The target is a bacterial transcriptional activator domain-containing protein from Cohnella rhizosphaerae.

Target sequence: MDATWCIDKRERLLVLYLDRSRQYCRYLLKQGDEDGAERKLVELLRRYPLDEGFHELMLGLLERRGDRTGFIQHYHRLSDILEQEFGLQPGDGVKQLYERVLNAGKASG

Starting nanobody, numbered sequentially like the target: DVQLQESGGGLVQAGGSLRLSCAASGSIRGFAIVGWWRQAPGKEREFVARIGSGGSKTLADSVKGRFTISIDSAENTLALQMNRLKPEDTAVYYCFAASSGKYWGQGTQVTVSS

Co-folded model of the target and the binder:
Amino acid sequence: MDATWCIDKRERLLVLYLDRSRQYCRYLLKQGDEDGAERKLVELLRRYPLDEGFHELMLGLLERRGDRTGFIQHYHRLSDILEQEFGLQPGDGVKQLYERVLNAGKASG
Amino acid sequence: DVQLQESGGGLVQAGGSLRLSCAASGSIRGFAIVGWWRQAPGKEREFVARIGSGGSKTLADSVKGRFTISIDSAENTLALQMNRLKPEDTAVYYCFAASSGKYWGQGTQVTVSS
């Protein structure tokens, strides 16, 4: 009973922590602190590799820097993890971002 | 641990609609993934729809255009709106959430009669 109470409280705090961590990373990016955001996202993704929100923020940062190779590598890492763990592809919004990055990289002019 | 409780299943005629709900013991927005899987008799459990922590949605091809997945933040519930139901949608529908672990509800039966 006491152990169950502690586990339930810990899960609620984890959920809050993850939500606030996404907000904090968005704040760092908004302030132009891309290096700080990247460091935090790397740490968060190491611990919570299934969090599509952290992945989407990292992908956005890589796109903004013009790091097309890093973007593509990270997208495929996310895709592999989701397939392995759930048999899923990345969400529609993440796939749309990937398609935009691929199209922007094509030589048209 | 996380507890998931489905509701809203039942018997409906083909062409009809049902709305499933899933209540979670933790904040539903905090999970890495929340969604619905289903299992028909004699078949493996199959994916129906999910929402990721970034808000991105995915629906199985077999239900696109007919089913809608959403989060009701005020009620802290995950919902599946099922329209234009077909007999092949007959299954037990399971709520699913993942974070540090994977959690399944007990399931709710949906039966679509022709």

All structures and binding effects described here are computed, not measured.

Trial 1 makes the replacement S99L in CDR3, where the serine grazes the target's E11 and L50. Once it is in the sequence, predicted affinity is about unchanged, and the starting design remains the current lead. The leucine meets the target's L14 and V15, a sensible hydrophobic match that brings no evident gain.

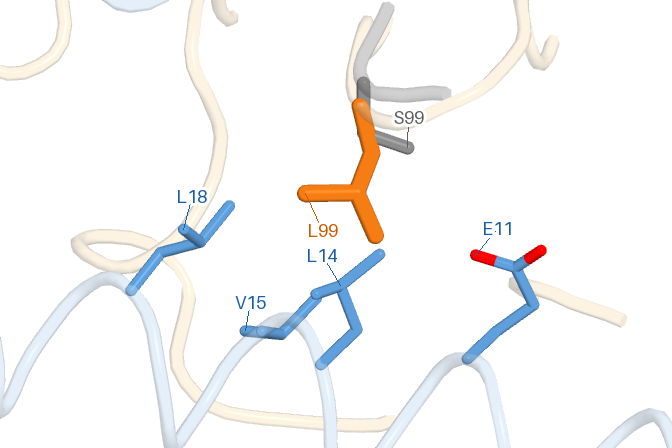
S99L near target residues E11, L14, V15 and L18, with the old side chain gray, the new one orange and the target's residues blue. Throughout, dashed lines are the polar contacts of just the one model drawn; only those that persist from model to model count as bonds in the text.

Trial 2 tests S53L in CDR2. The serine rests against the target's R22 and hydrogen-bonds to its D51 and the backbone of its E52 and G53. In predicted binding, the advantage goes to the current lead. Leucine contacts the target's L18 and D51 but forms none of those bonds. Its bulk probably forces the accompanying pose shift, which adds a salt bridge but breaks backbone hydrogen bonds to the target's D8, R22 and D92.

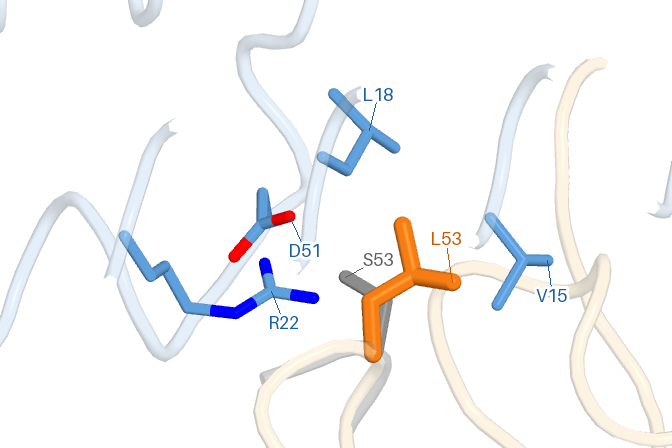
S53L near target V15, L18, R22 and D51, with the old binder laid onto the new pose.

Trial 3 tests K102A in CDR3. The lysine lies against the target's F86 and holds its E85 by a salt bridge and a hydrogen bond to the backbone. K102A leaves the predicted hold on the target far looser, with no reliable docking. Alanine probably lacks both the reach and the charge this site needs.

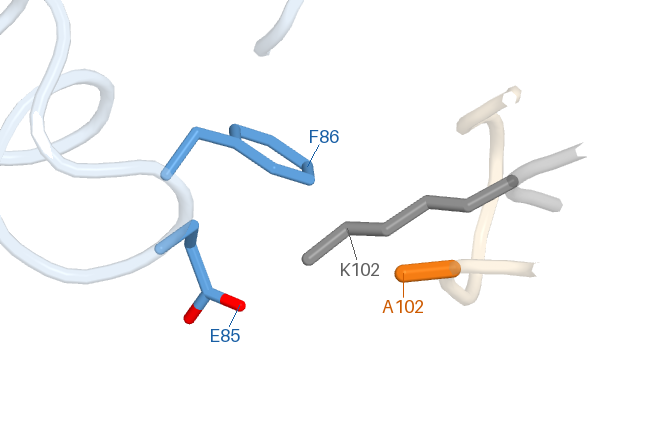
K102A beside target E85 and F86.

Trial 4 combines S27A+S56R+Y103L, one in each CDR. The original residues only brush the target: S27 at V15, S56 at E56, G91 and V94, and Y103 at E11. With these replacements, modelled binding appears greatly diminished. The binder finds no dependable placement, and the faint original contacts do not explain why.

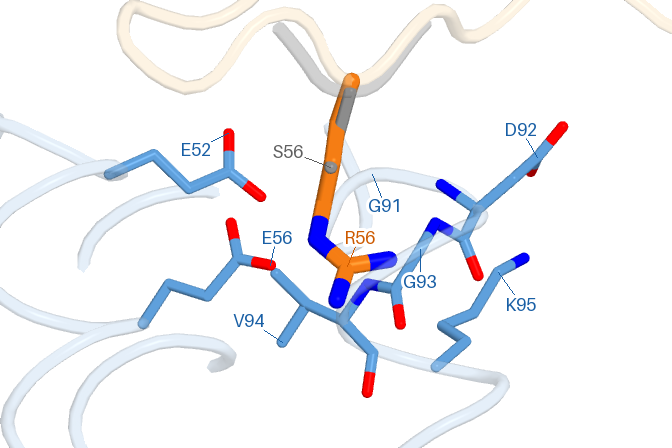
S56R near target E52, E56, D92 and K95, with the variant laid onto the earlier pose.

Trial 5 tests G26K at a CDR1 glycine with no steady target contact. The binder bearing it is predicted to engage the target more tightly and becomes the current lead. The lysine lies against the target's E11 and the pose shifts. Binder S27 gains a backbone hydrogen bond to E11, and binder K64 a salt bridge to the target's D92, while hydrogen bonds to the target's D8, R22 and G53 disappear. A long, positive side chain plausibly suits this acidic spot, although K26 itself forms no salt bridge.

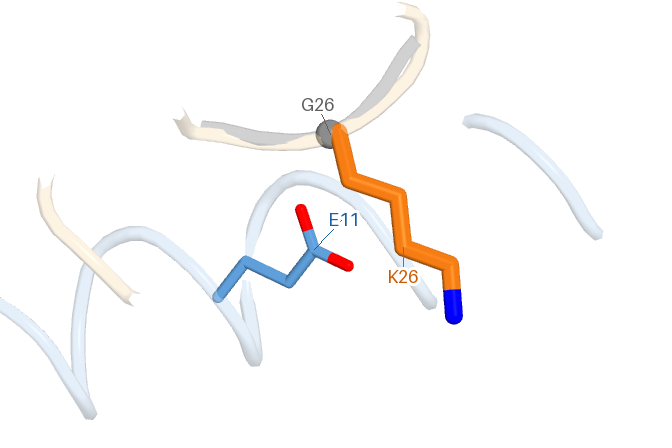
G26K beside target E11, with the old binder laid onto the new pose.

Trial 6 introduces G52Y in CDR2, where the glycine lightly touches the target's E52. The predicted effect is a far looser hold, with no trustworthy pose. There may be no room for a ring here, or the loop may need glycine's backbone freedom.

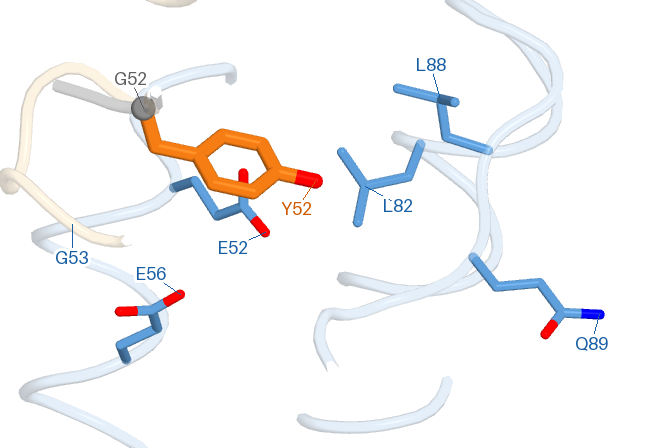
G52Y near target E52, G53, E56 and L88, with the variant laid onto the earlier pose.

Trial 7 combines A32L+R50G+K102R. In CDR1, A32 contacts the target's L50. In CDR2, R50 forms a salt bridge with the target's E52, rests on its L88 and hydrogen-bonds to its Q89 backbone. K102 engages the target's E85 backbone and F86. Once these replacements are in, predicted affinity is far lower and the docking uncertain. Losing the arginine's several interactions is a likely cause, though it is not tested alone.

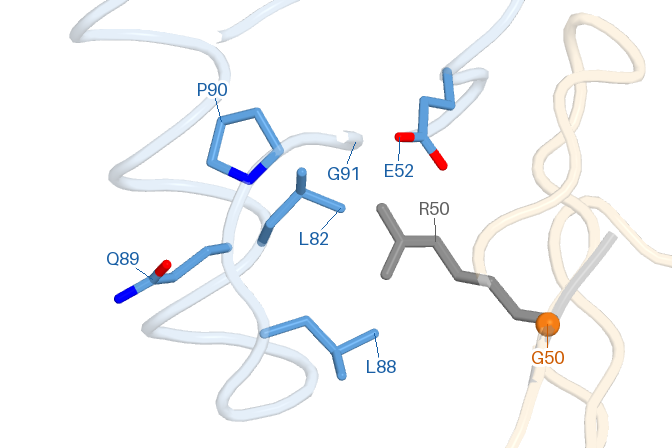
R50G near target E52, L88 and Q89, with the variant laid onto the earlier pose.

Trial 8 tests T58R in CDR2, where the threonine sits against the target's G91. The comparison of predicted binding favors the current lead. The arginine keeps that contact, hydrogen-bonds to the target's Q89 and forms a salt bridge with its D92, but also approaches its positive K95. Repulsion may outweigh the gains. Binder S56 also loses a hydrogen bond to the target's E56.

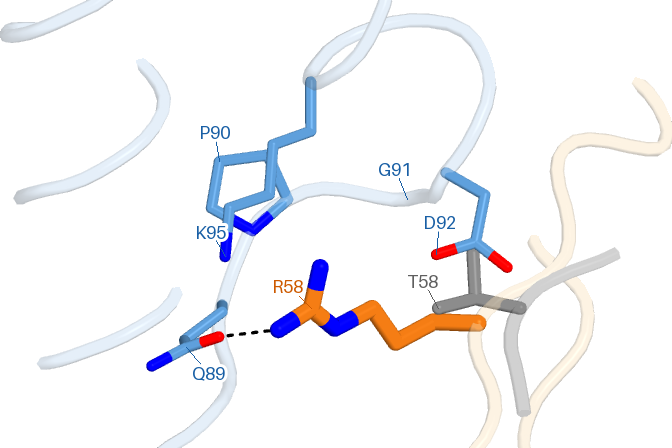
T58R near target Q89, G91, D92 and K95.

Trial 9 combines R50Q+G54I+A98D. Binder R50 engages the target's E52, L88 and Q89, G54 in CDR2 skims its R22 and R26, and A98 in CDR3 contacts its F86. The set leaves the modelled hold far looser, without a settled pose. Glutamine cannot form the salt bridge, isoleucine may crowd the loop, and aspartate puts charge beside a hydrophobic ring. Any of these could be responsible.

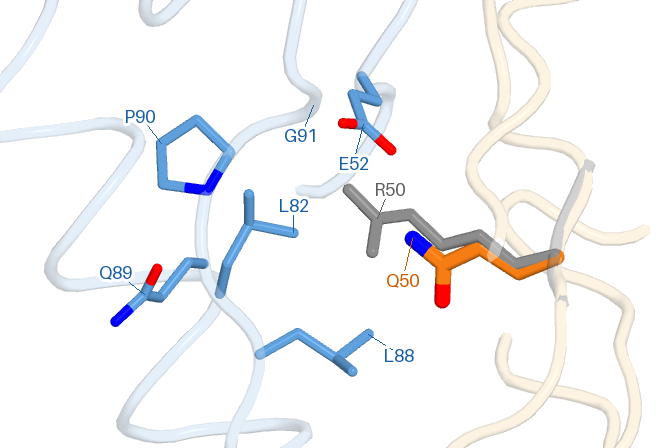
R50Q near target E52, L88 and Q89, with the variant laid onto the earlier pose.

Trial 10 combines K26Y+G30H+K102R. Binder K26 contacts the target's E11, G30 in CDR1 grazes its L14 and V15, and K102 meets its E85 and F86. In their presence, predicted binding appears diminished. Y26 touches the target's D8 and E11, H30 hydrogen-bonds to E11 and touches V15, and R102 forms a salt bridge with E85 while staying on F86. Binder S27, however, loses its backbone bond to E11, suggesting that the two new rings unsettle CDR1.

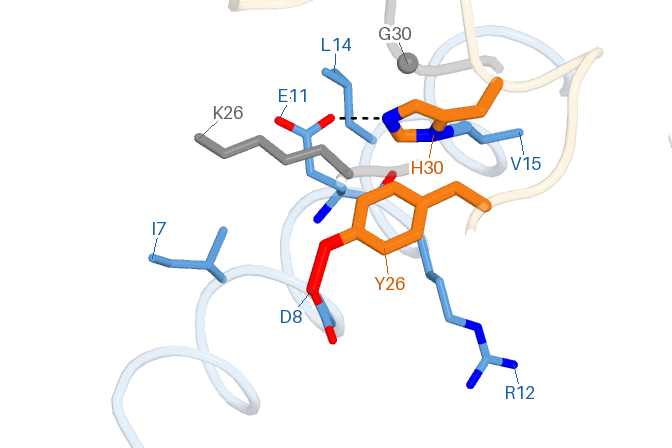
G30H and K26Y near target D8, E11, L14 and V15.

Trial 11 combines G30A+S53A+S99R. Binder G30 grazes the target's L14 and V15, S53 hydrogen-bonds to its D51, and S99 brushes its L50. This variant is predicted to engage the target more tightly and becomes the current lead. A30 contacts the target's L14, A53 nestles against its D51 and makes a backbone-to-backbone bond with its G53, and R99 forms a salt bridge with its E11. Snug methyl groups and a complementary charge could all help, but their shares cannot be separated.

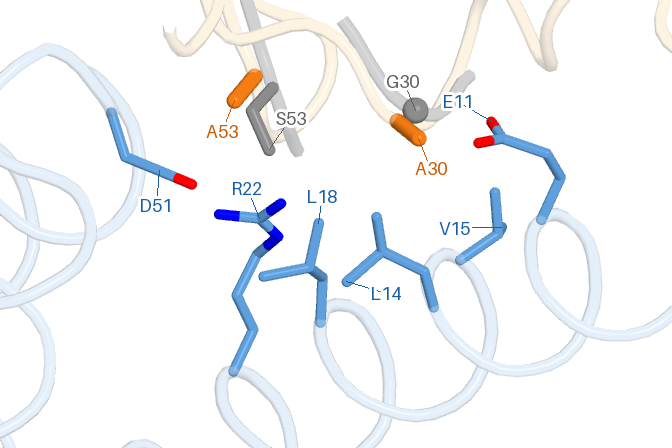
S53A and G30A near target L14, V15, L18 and D51.

Trial 12 combines K57T+T58Y+K102A. In CDR2, K57 has no steady contact and T58 touches the target's G91, while K102 holds its E85 and F86. The predicted effect is a far looser hold. T57 finds no partner, Y58 stays on G91, and A102 only grazes F86. Binder A53 and S56 also lose hydrogen bonds. Given trial 3, K102A is the main suspect.

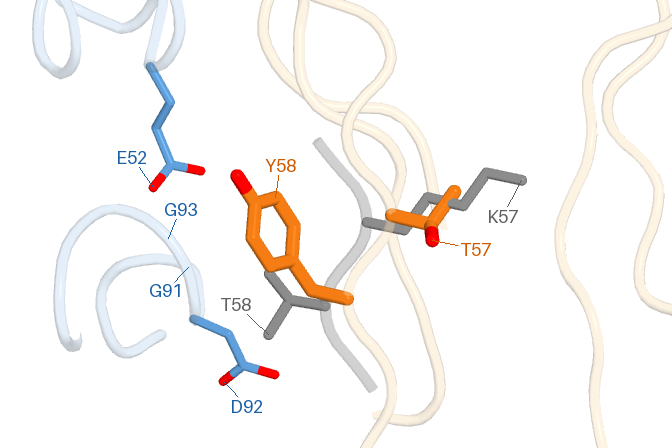
T58Y and K57T near target E52, G91, D92 and G93.

Trial 13 tests A98I, where the alanine contacts the target's F86. Once it is in, predicted affinity is about the same, and the current lead stands. Isoleucine keeps that contact, while binder I33 moves from F86 to the target's L88 and binder R50 leaves L88. Binder T58 gains a hydrogen bond and S56 loses one. The extra bulk seems to redistribute contacts without a net benefit.

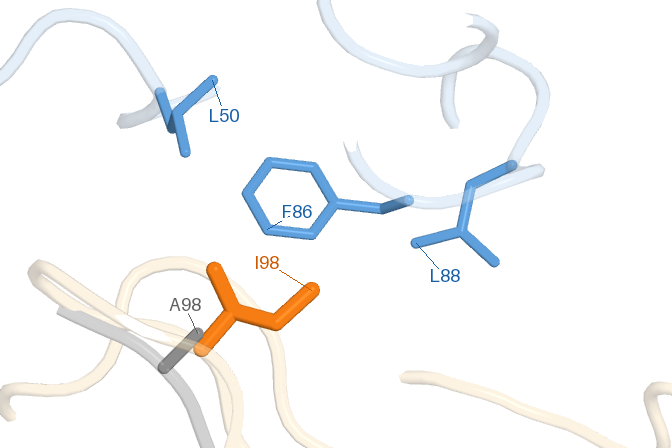
A98I near target L50, F86 and L88.

Trial 14 tests K102A alone on the current lead, whose lysine holds the target's E85 and F86. Predicted binding strongly favors the current lead, and the variant cannot be placed reliably. The replacements adopted since trial 3 evidently do not compensate for losing this side chain.

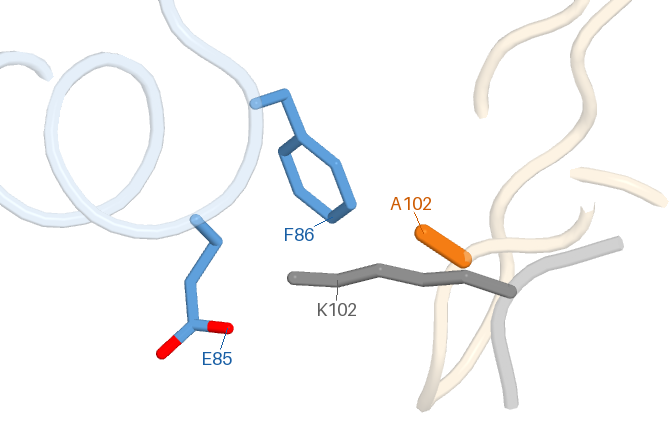
K102A next to target E85 and F86.

Trial 15 combines K57T+T58Y+A98I. Binder K57 lacks a steady partner, T58 touches the target's G91, and A98 its F86. The set leaves the predicted hold tighter, and the variant becomes the current lead. T57 makes a backbone-to-backbone bond with the target's D92, Y58 lies against its Q89 and K95, and I98 stays on F86. An uncharged ring plausibly suits K95 better than arginine does. Since A98I alone changes little, the CDR2 pair probably contributes, perhaps with its help. The S56 bond to the target's E56 is lost here too, so that loss is unlikely to explain trial 8.

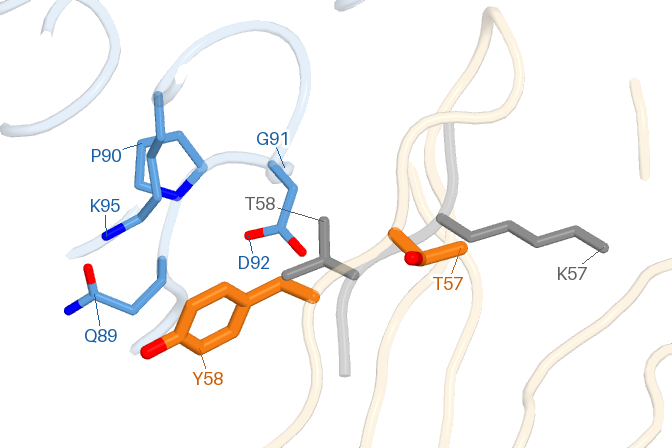
T58Y and K57T near target Q89, G91, D92 and K95.

Trial 16 restores starting residues with K26G+A53S+Y58T. Binder K26 contacts the target's E11, A53 its D51 and G53, and Y58 its Q89 and K95. With these reversions, modelled binding appears greatly diminished. G26 hardly reaches E11, while S53 and T58 hydrogen-bond to the target's D51 and D92. Binder S27 loses a bond to E11, and framework residues Q3 and A23 release the target's W5. The new polar contacts apparently cannot replace the lost fit, though no single reversion can be blamed.

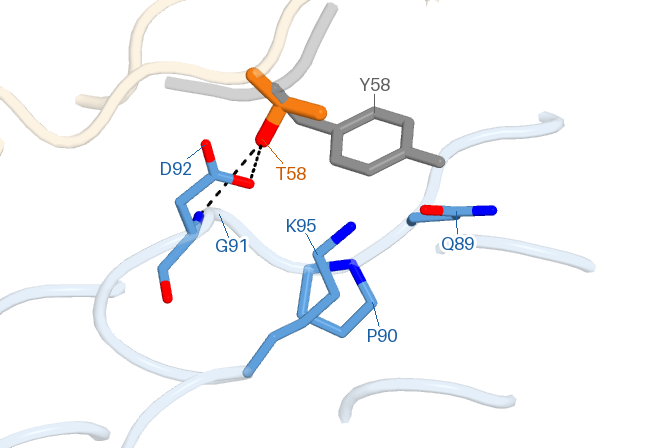
Y58T near target Q89, G91, D92 and K95.

Trial 17 tests G52R at the glycine that skims the target's E52. The binder bearing it is predicted to engage the target far less tightly. The arginine contacts E52 and forms a salt bridge with the target's E56, but approaches its positive R22, and binder A53 loses its contacts with the target's D51 and G53. Since uncharged tyrosine also fares badly, crowding or lost backbone freedom is a likelier cause than repulsion alone.

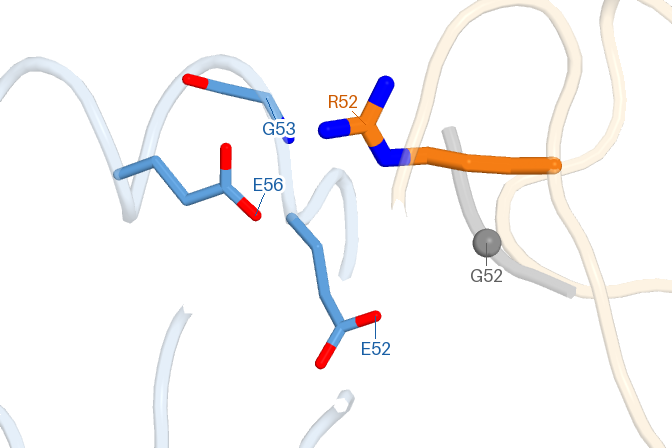
G52R near target E52, G53 and E56.

The best design is the trial 15 variant, carrying G26K+G30A+S53A+K57T+T58Y+A98I+S99R. Its interface is modelled with confidence, and its predicted binding is far better than that of the starting design.

Final sequence: DVQLQESGGGLVQAGGSLRLSCAASKSIRAFAIVGWWRQAPGKEREFVARIGAGGSTYLADSVKGRFTISIDSAENTLALQMNRLKPEDTAVYYCFAIRSGKYWGQGTQVTVSS

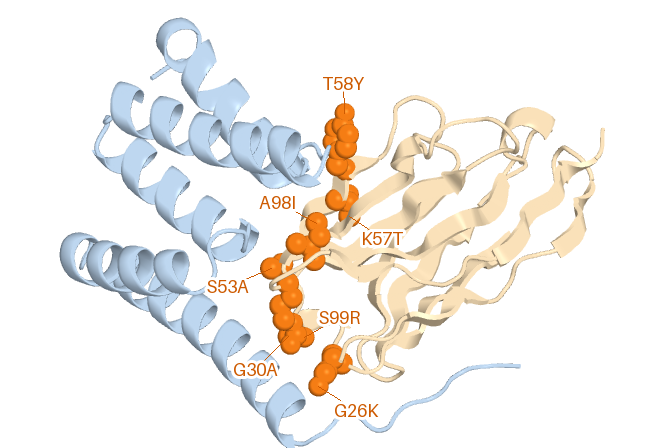
The final complex, with the target pale blue, the binder pale orange and the side chains that differ from the start as orange spheres.

The predictions favor a binder that covers the target's F86 and L88 with hydrophobic side chains, here I98 on the former and I33, W37, F47 and F96 on the latter. They favor long, positive side chains near the target's glutamates: K26 and R99 at E11, R50 at E52, and K102 by E85 and F86, although in the final model K102 contacts only F86. Small residues suit binder positions 30 and 53, against the target's L14 and D51, and position 52 is best left as glycine. Tyrosine at binder position 58 fits the target's Q89 and K95, next to the backbone bond from binder T57 to the target's D92. The binder's framework adds contacts around the target's W5.

The predictions argue against shortening K102, adding bulk at binder positions 52 or 53, and placing a positive charge at 58 beside the target's K95. Less directly, they argue against replacing R50 or putting rings at both 26 and 30. A new salt bridge is not enough when it brings a like charge close or displaces neighboring contacts.